Shaping a nanobody against the bacterial toxin Y4kP

A tryptophan on a strand of the bacterial toxin Y4kP is the largest side chain in the site explored here. Beside it lie helices that mix leucines and valines with arginines and a glutamate.

The target sequence was: MKIVWSRKALGDLSAIRAYIARDNPAAARRMVLHLVETLETTLPGAPHIGRPGRIFGTREFVVTGTPYLVPYRVQNETIHLLRLYHGARRWPDAL

The starting binder, a nanobody, was: EVQLVESGGGVVQPGGSLRLSCVASRITISDLLLAWYRQTPGNQRDWLATIGTSGNTVYADSVKGRFTVSRDNAKNTVYLQMNSLRPEDTALYYCRDFIEDYWGQGTLVTVSS

Structure prediction before any mutation:
């Protein structure tokens, strides 16, 4: 099954990198690699592994070993990554 | 040193086509999460399209159906095929990698009569 990165998910990934890199550029790189690798290797083989999301029609996957939660949608044999949120942060009412 | 280099920009008439290239050096293109952006003077860079590590693509509504992203792993290159070009497509075009956080230098596309 295929993965597609939405504009907002790419923006979130960039923001995560920028936030961590202020204090530790090497850790920022490692986090980005871990997030991308985990999502790209896990979801295609188990597209329903995430719990039902708080937004109708979405699922949520927590990336192991990180505080990040990824809302996604499975549609037309494709996994659409919608956002990457820090799990301790307040979510907006809509994605 | 890792670099992304765009090329293929130029002057084209409305309705014409161009193919842009983004060549990676010292890194394997298929390991990258790449996107194409464009920028007009005085504005932020606008996202156009993304190609994932698996080769899957997504497009901004403004270019969907006219622009196509492809990848040639043997040449370590990502392409942006631009068809049915319009004057509003005039911009500096960039490729960006989200894995190693690199930007290319940009290649200028001018669509003019």
């Amino acid at each position: 099954m295929k993965i597609v990165w939405s504009r907002k998910a790419l923006g979130d990934l960039s923001a995560i990198r920028a936030y961590i890199a202020r204090d530790n550029p090497a850790a920022a790189r490692r986090m980005v690699l871990h997030l991308v690798e985990t999502l790209e290797t896990t979801l295609p083989g188990a597209p329903h592994i995430g719990r039902p999301g708080r937004i109708f029609g979405t699922r949520e996957f927590v990336v192991t070993g990180t505080p990040y939660l990824v809302p996604y949608r499975v549609q037309n044999e494709t996994i659409h990554l919608l956002r990457l949120y820090h799990g301790a942060r307040r979510w907006p009412d809509a994605l | 040193e890792v670099q992304l280099v765009e090329s293929g920009g130029g002057v084209v008439q409305p309705g014409g086509s161009l193919r842009l290239s983004c060549v990676a050096s010292r890194i394997t293109i298929s390991d990258l999460l790449l996107a194409w952006y464009r920028q007009t003077p005085g504005n932020q860079r606008d996202w156009l399209a993304t190609i994932g590590t698996s080769g899957n693509t997504v497009y901004a509504d403004s270019v969907k159906g006219r622009f196509t992203v492809s990848r040639d792993n043997a040449k370590n290159t990502v392409y942006l095929q631009m068809n049915s070009l319009r004057p509003e497509d005039t911009a500096l075009y960039y490729c960006r990698d989200f894995i190693e956080d690199y930007w290319g230098q940009g290649t200028l596309v001018t669509v003019s009569s």

Residues are numbered sequentially along each chain, not by an antibody scheme. Every structure and binding change below was computed, not measured. The starting nanobody served as the first running best.

Design 1 made F98L+E100D in the binder's CDR3 loop, where Phe98 rested on target Leu10 and Glu100 formed a salt bridge with target Arg29. With these replacements, predicted affinity fell sharply. The model could not place the binder reliably, so its new contacts were unknown. Both side chains became shorter and may have fallen short of their partners.

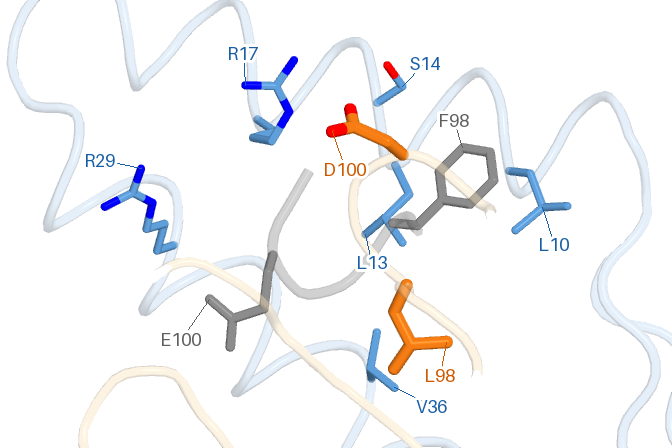
F98L+E100D, with old side chains gray, new ones orange and target residues, including Leu10 and Arg29, blue. Dashes in these pictures mark polar contacts in a single prediction; the text follows the consensus of the predictions, so the two can differ.

Design 2 made T53I+F98L, changing Phe98 along with CDR2's Thr53, which hydrogen-bonded to target Glu40. Where this pair was introduced, modelled affinity dropped steeply, and no dependable pose emerged. Isoleucine lacks threonine's hydroxyl, though either replacement could have been responsible.

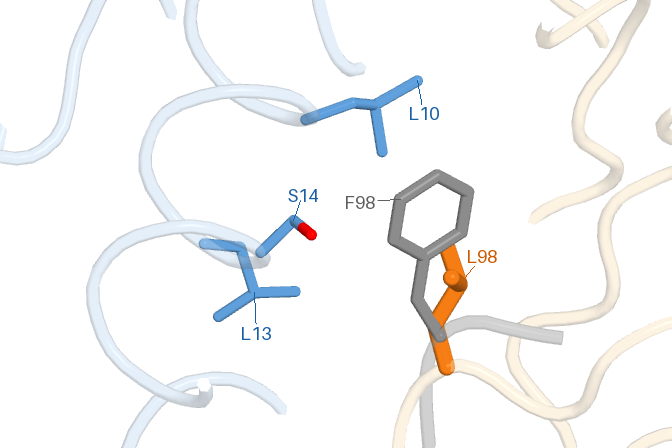
F98L beside target Leu10, Leu13 and Ser14.

Design 3, F98L+I99F, changed Phe98 and its neighbor Ile99, which lay against target Leu33 and Val36 while its backbone bonded to target Arg17. The pair appeared highly detrimental to predicted binding. The geometry was uncertain, but a ring at 99 may have been too bulky against the helix.

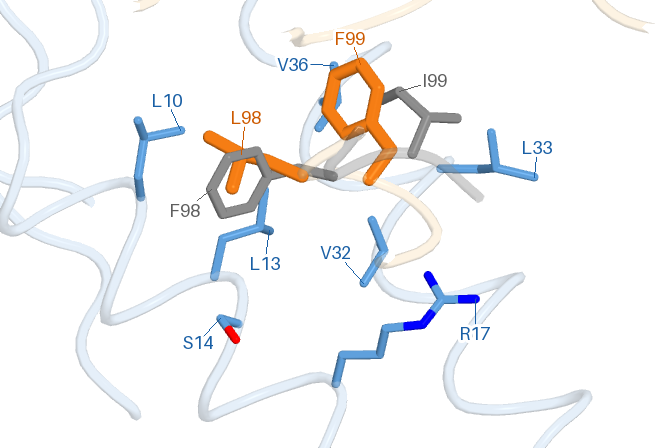
F98L+I99F laid onto the earlier pose, near target Leu10, Arg17, Leu33 and Val36.

Design 4 made T53P+I99Q, replacing the binder's partners for target Glu40 and for target Leu33 and Val36. Modified this way, the binder lost much of its expected affinity and had no convincing placement. Proline could have distorted CDR2, while glutamine brought a polar group to a greasy patch.

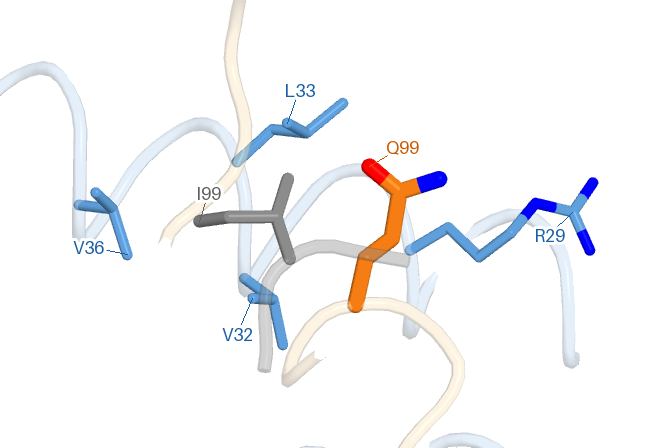
I99Q among target Arg29, Val32, Leu33 and Val36.

Design 5 made R96L+D101T in CDR3, where Arg96 hydrogen-bonded to target Ser14 and Asp101 leaned on target Arg17. With both in place, computed affinity plunged, and the contacts could not be trusted. Removing two charged side chains may have cost polar interactions or altered the loop's shape.

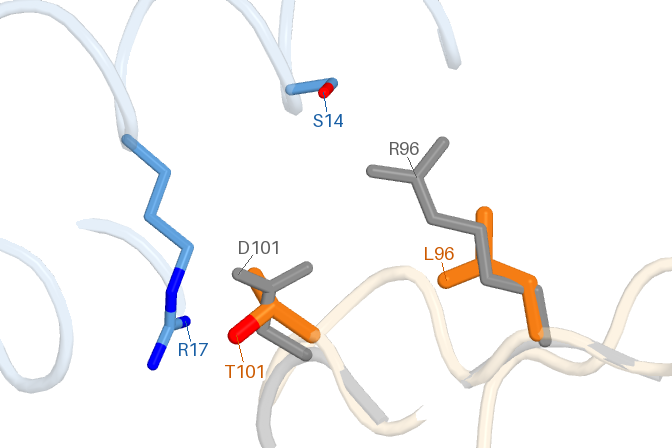
R96L+D101T laid onto the earlier pose, with target Ser14 and Arg17.

Design 6 made F98L alone, removing the binder ring that covered target Leu10. This appeared severely detrimental to predicted binding and left the pose unresolved. The starting interface probably depended on that ring, which could be enough to explain the first three results.

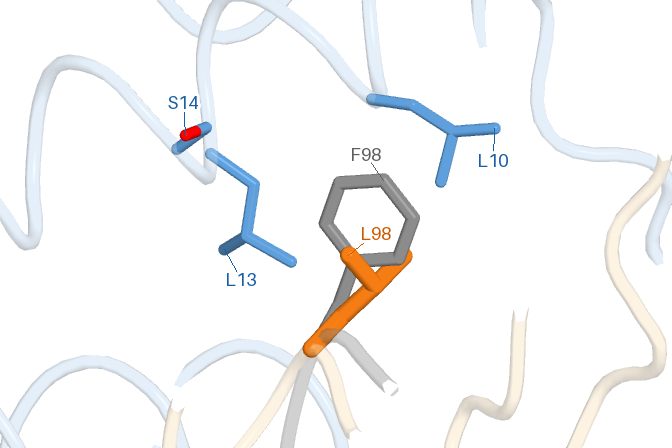
F98L alone, near target Leu10, Leu13 and Ser14.

Design 7 made I99Q alone, at the binder's contact with target Leu33 and Val36. Through this single replacement, modelled affinity fell a long way. No reliable complex was found, but the result suggested that this helical patch prefers an aliphatic partner to an amide.

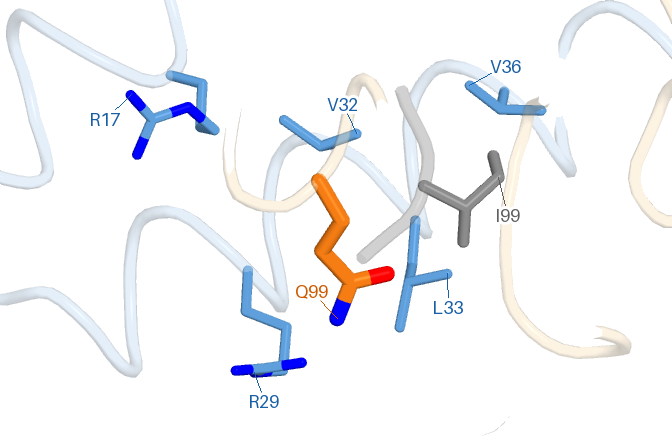
I99Q alone, near target Arg17, Val32, Leu33 and Val36.

Design 8 made L33G+N56I. The binder's Leu33, in CDR1, touched target Trp5 and Leu10, while its Asn56, in CDR2, met target Lys2 and bonded to the backbone of target Ile3. Where both were replaced, predicted affinity slid far down, with no clear binding mode. Glycine offers no side chain for packing and isoleucine no amide for bonding, so either loss could have mattered.

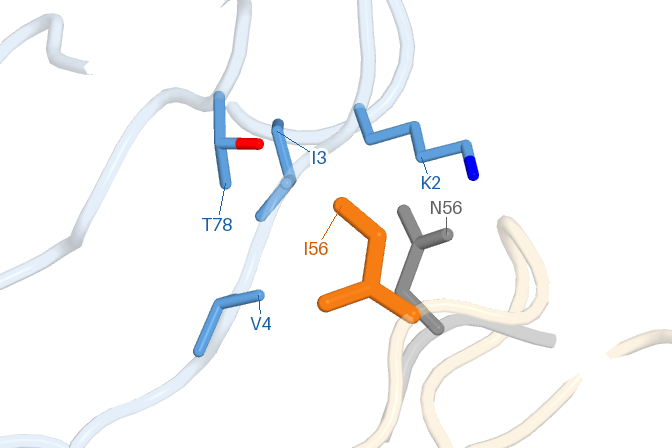
N56I laid onto the earlier pose, beside target Lys2, Ile3 and Val4.

Design 9 made G52L at a CDR2 glycine with no consistent target contact. The replacement appeared beneficial to predicted binding, and this became the running best. Leu52 settled against target Trp5, probably covering hydrophobic surface that glycine had left open. The surroundings shifted too: binder Trp47 reached target Leu10, and binder Ser54 and Asn56 engaged target Glu40, which binder Thr53 released. The binder's Leu33 left target Trp5 and Leu10.

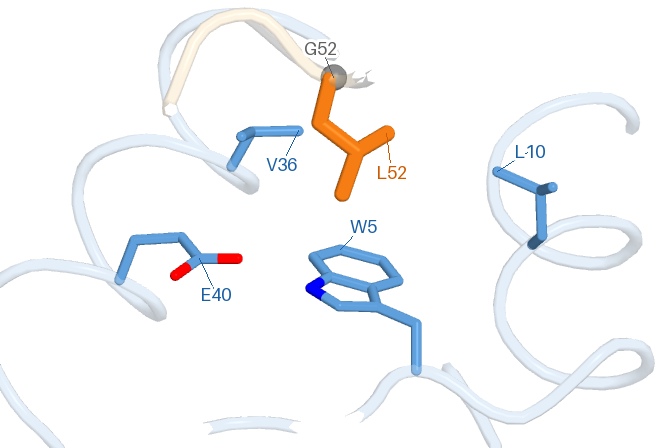
G52L, with the old binder laid onto the new pose, near target Trp5, Leu10, Val36 and Glu40.

Design 10 added L33W to that running best, in which binder Leu33 touched target Val32. So modified, the binder showed a steep fall in computed affinity and could not be positioned with confidence. Tryptophan was probably too large for the space between CDR1 and the target's helices.

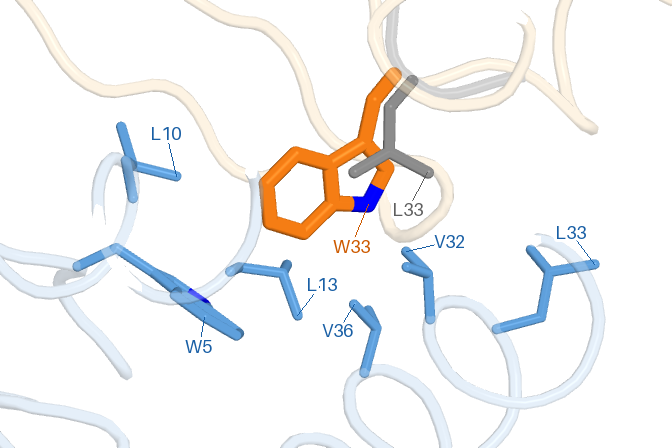
L33W amid target Trp5, Leu13, Val32 and Val36.

Design 11 made T50A+L52F in CDR2, where Thr50 sat on target Leu10 and Leu52 on target Trp5. With this pair, expected affinity dropped heavily, and the pose was doubtful. Alanine may have left a gap, or the rigid phenylalanine may have fitted less well than leucine.

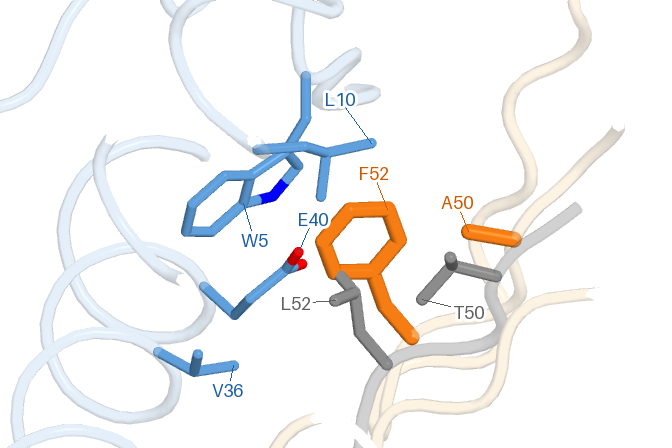
T50A+L52F beside target Trp5, Leu10, Val36 and Glu40.

Design 12 made I99V+E100W. Binder Ile99 by then touched target Arg17, Arg29, Val32 and Leu33, and binder Glu100 still paired with Arg29. The combination appeared beneficial to modelled binding and was carried forward. Val99 kept the backbone bond to Arg17 and the packing with target Arg29 and Leu33, while Trp100 lay against Arg29. Binder Leu33 gained target Val36, and the backbone of binder Phe98 bonded to Arg17. An indole along an arginine can plausibly repay a lost salt bridge, although neither replacement was tested alone.

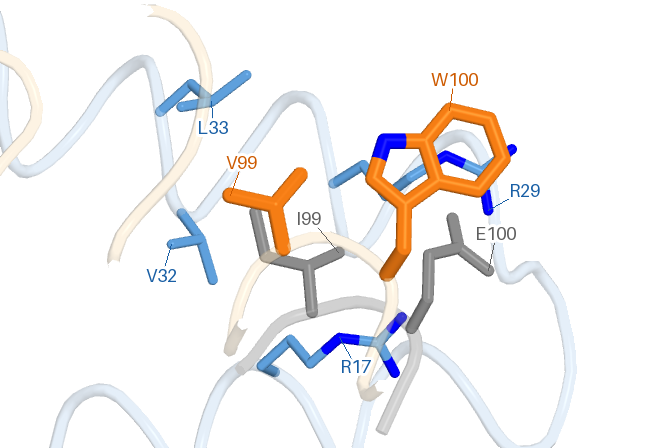
I99V+E100W with target Arg17, Arg29, Val32 and Leu33.

Design 13 made V58N+F98L. Binder Val58 touched target Trp5 and Leu10, while Phe98 now rested on target Ser14, its backbone bonded to target Arg17. Through these replacements, predicted affinity rose, giving a new running best. Asn58 lay against Trp5 and hydrogen-bonded to its backbone, and Leu98 kept both of phenylalanine's contacts. Binder Asp46 gained a salt bridge to target Arg7, and binder Leu52 reached target Val36 and Glu40. F98L, so costly earlier, may have been tolerated because position 98 no longer covered Leu10, or the new bond to the strand may have outweighed its cost.

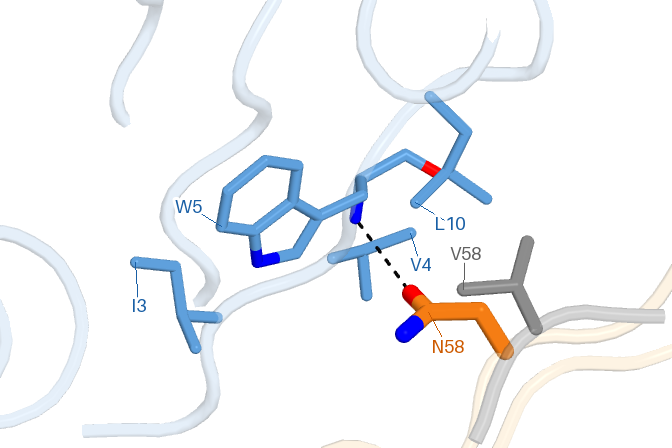
V58N beside target Ile3, Val4, Trp5 and Leu10.

Design 14 made L33F+N56R. Binder Leu33 touched target Val36, and binder Asn56 hydrogen-bonded to both Glu40 and the Ile3 backbone of the target. Where these were replaced, computed affinity sank sharply, leaving no trustworthy structure. Phenylalanine may have crowded position 33, and arginine may have been too long to bridge asparagine's two partners.

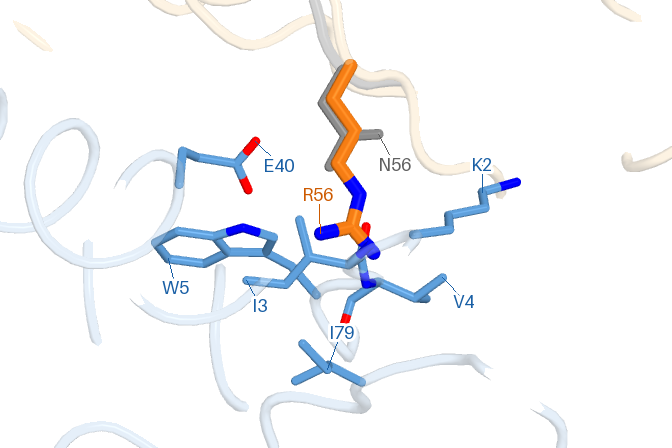
N56R laid onto the earlier pose, near target Ile3, Trp5 and Glu40.

Design 15 made N58E+W100F. Binder Asn58 held the backbone of target Trp5, while Trp100 covered target Arg29 and bonded through its own backbone to target Arg17. The pair appeared strongly detrimental to predicted binding, and the interface could not be settled. Glutamate's side chain cannot donate a hydrogen bond as asparagine's can, and phenylalanine offers a smaller ring, so both were plausible causes.

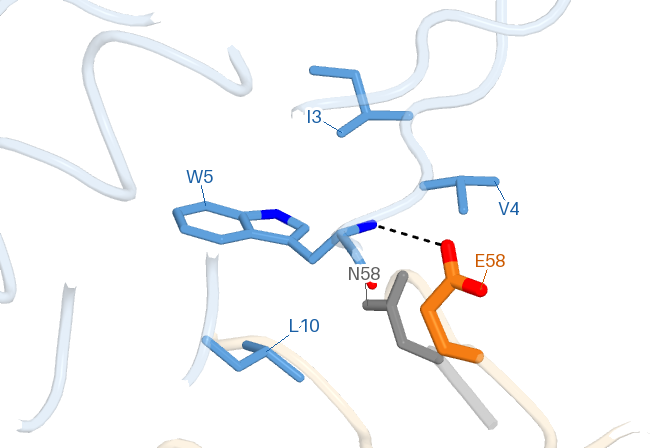
N58E near target Val4, Trp5 and Leu10.

Design 16 made L33I+S54T, at the binder's contact with target Val36 and one of its hydrogen bonds to target Glu40. With this modification, modelled affinity rose, and the design became the running best. Thr54 kept serine's interactions, while Ile33 only grazed target Leu13, Val32 and Val36. These contacts did not explain the gain, though the two beta-branched residues may have steadied their loops.

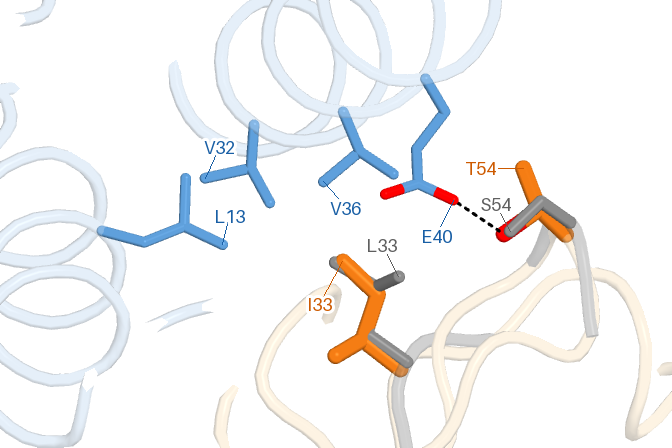
L33I+S54T with target Leu13, Val32, Val36 and Glu40.

Design 17 made T53S+N58D. Binder Thr53 merely brushed target Leu33 and Val36, whereas Asn58 was bonded to the target strand at Trp5. Where this pair was made, expected affinity fell steeply. Ser53 made the same faint contacts, but Asp58 lost the bond and hardly reached Trp5. Binder Asp46, Thr54 and Leu98 also lost their polar links to target Arg7, Glu40 and Arg17, respectively. Trading an amide for a charge at 58 seemed the likelier cause.

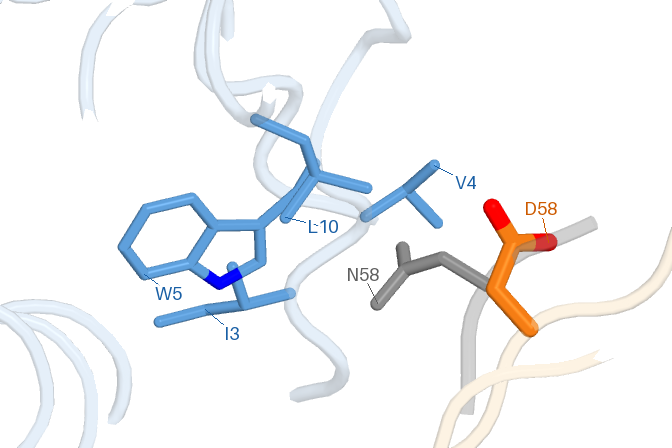
N58D beside target Ile3, Val4, Trp5 and Leu10.

Design 18 made T50H+N58M, replacing binder residues that touched target Leu10 and Trp5. This appeared very detrimental to computed binding. His50 still met Leu10, and Met58 lay along target Val4 and Trp5, but the backbone bond vanished, as did the salt bridge from binder Asp46 to target Arg7. Packing apparently could not substitute for those interactions, though histidine's bulk may also have contributed.

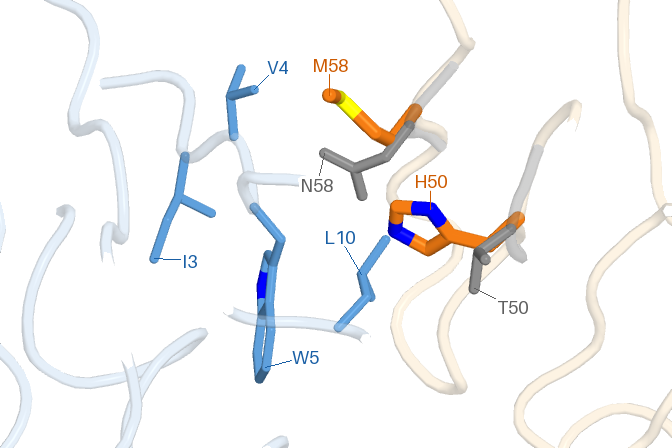
T50H+N58M near target Val4, Trp5 and Leu10.

Design 19 made T54M, at a binder threonine that touched and hydrogen-bonded to target Glu40. Through this replacement, predicted affinity held about steady, and the running best was retained. Met54 rested on target Thr41 instead, suggesting that the hydrogen bond was dispensable or that the new packing offset its loss.

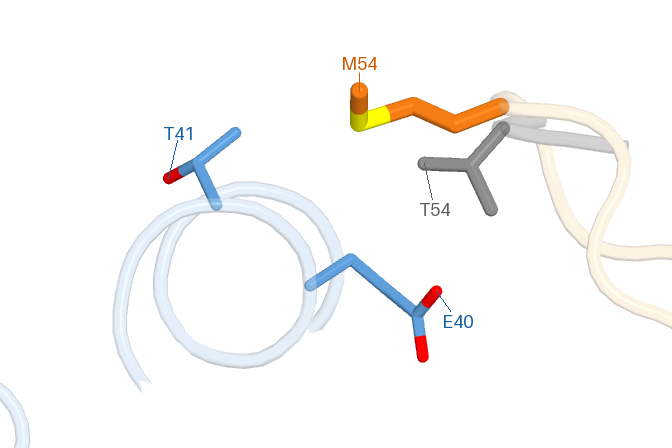
T54M with target Glu40 and Thr41.

The overall best was design 16, which carried L33I+G52L+S54T+V58N+F98L+I99V+E100W. It had a confidently modelled interface and was predicted to bind far better than the starting nanobody.

Its sequence was: EVQLVESGGGVVQPGGSLRLSCVASRITISDLILAWYRQTPGNQRDWLATILTTGNTNYADSVKGRFTVSRDNAKNTVYLQMNSLRPEDTALYYCRDLVWDYWGQGTLVTVSS

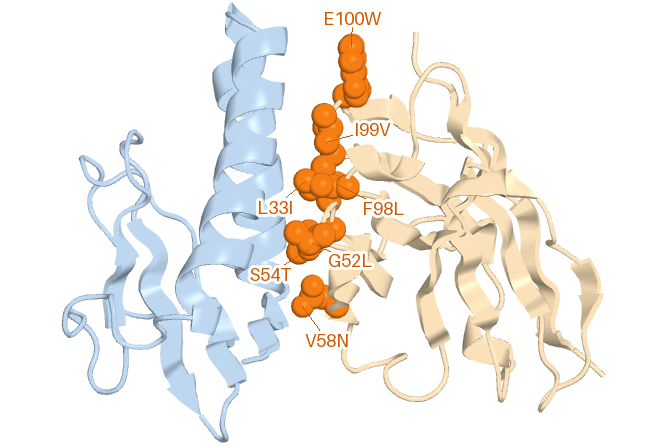
The whole final complex, with the target pale blue, the binder pale orange and side chains that differ from the start as orange spheres.

Along the target's strand, the predictions favored hydrophobic cover combined with backbone hydrogen bonds. Leucine at binder position 52, against target Trp5, was the only gain traced to a single replacement. Asparagines at binder positions 56 and 58 bonded to the backbone of target Ile3 and Trp5. Nearby, binder Trp47 and Thr50 covered target Leu10, and framework Asp46 paired with target Arg7. Binder position 54 was more forgiving, accepting threonine or methionine.

On the helices, the predictions favored a CDR3 whose backbone at 98 to 100 bonded to target Arg17, with Arg96 reaching target Ser14, a compact aliphatic residue at 99 against target Leu33, and tryptophan at 100 against target Arg29. They argued against glutamine at binder position 99 and tryptophan at 33. Less directly, from paired replacements, they disfavored glycine or phenylalanine at 33, acids or methionine at 58, and giving up Asn56. Leucine at 98 was acceptable only alongside other changes, so its modelled value depended on the interface around it.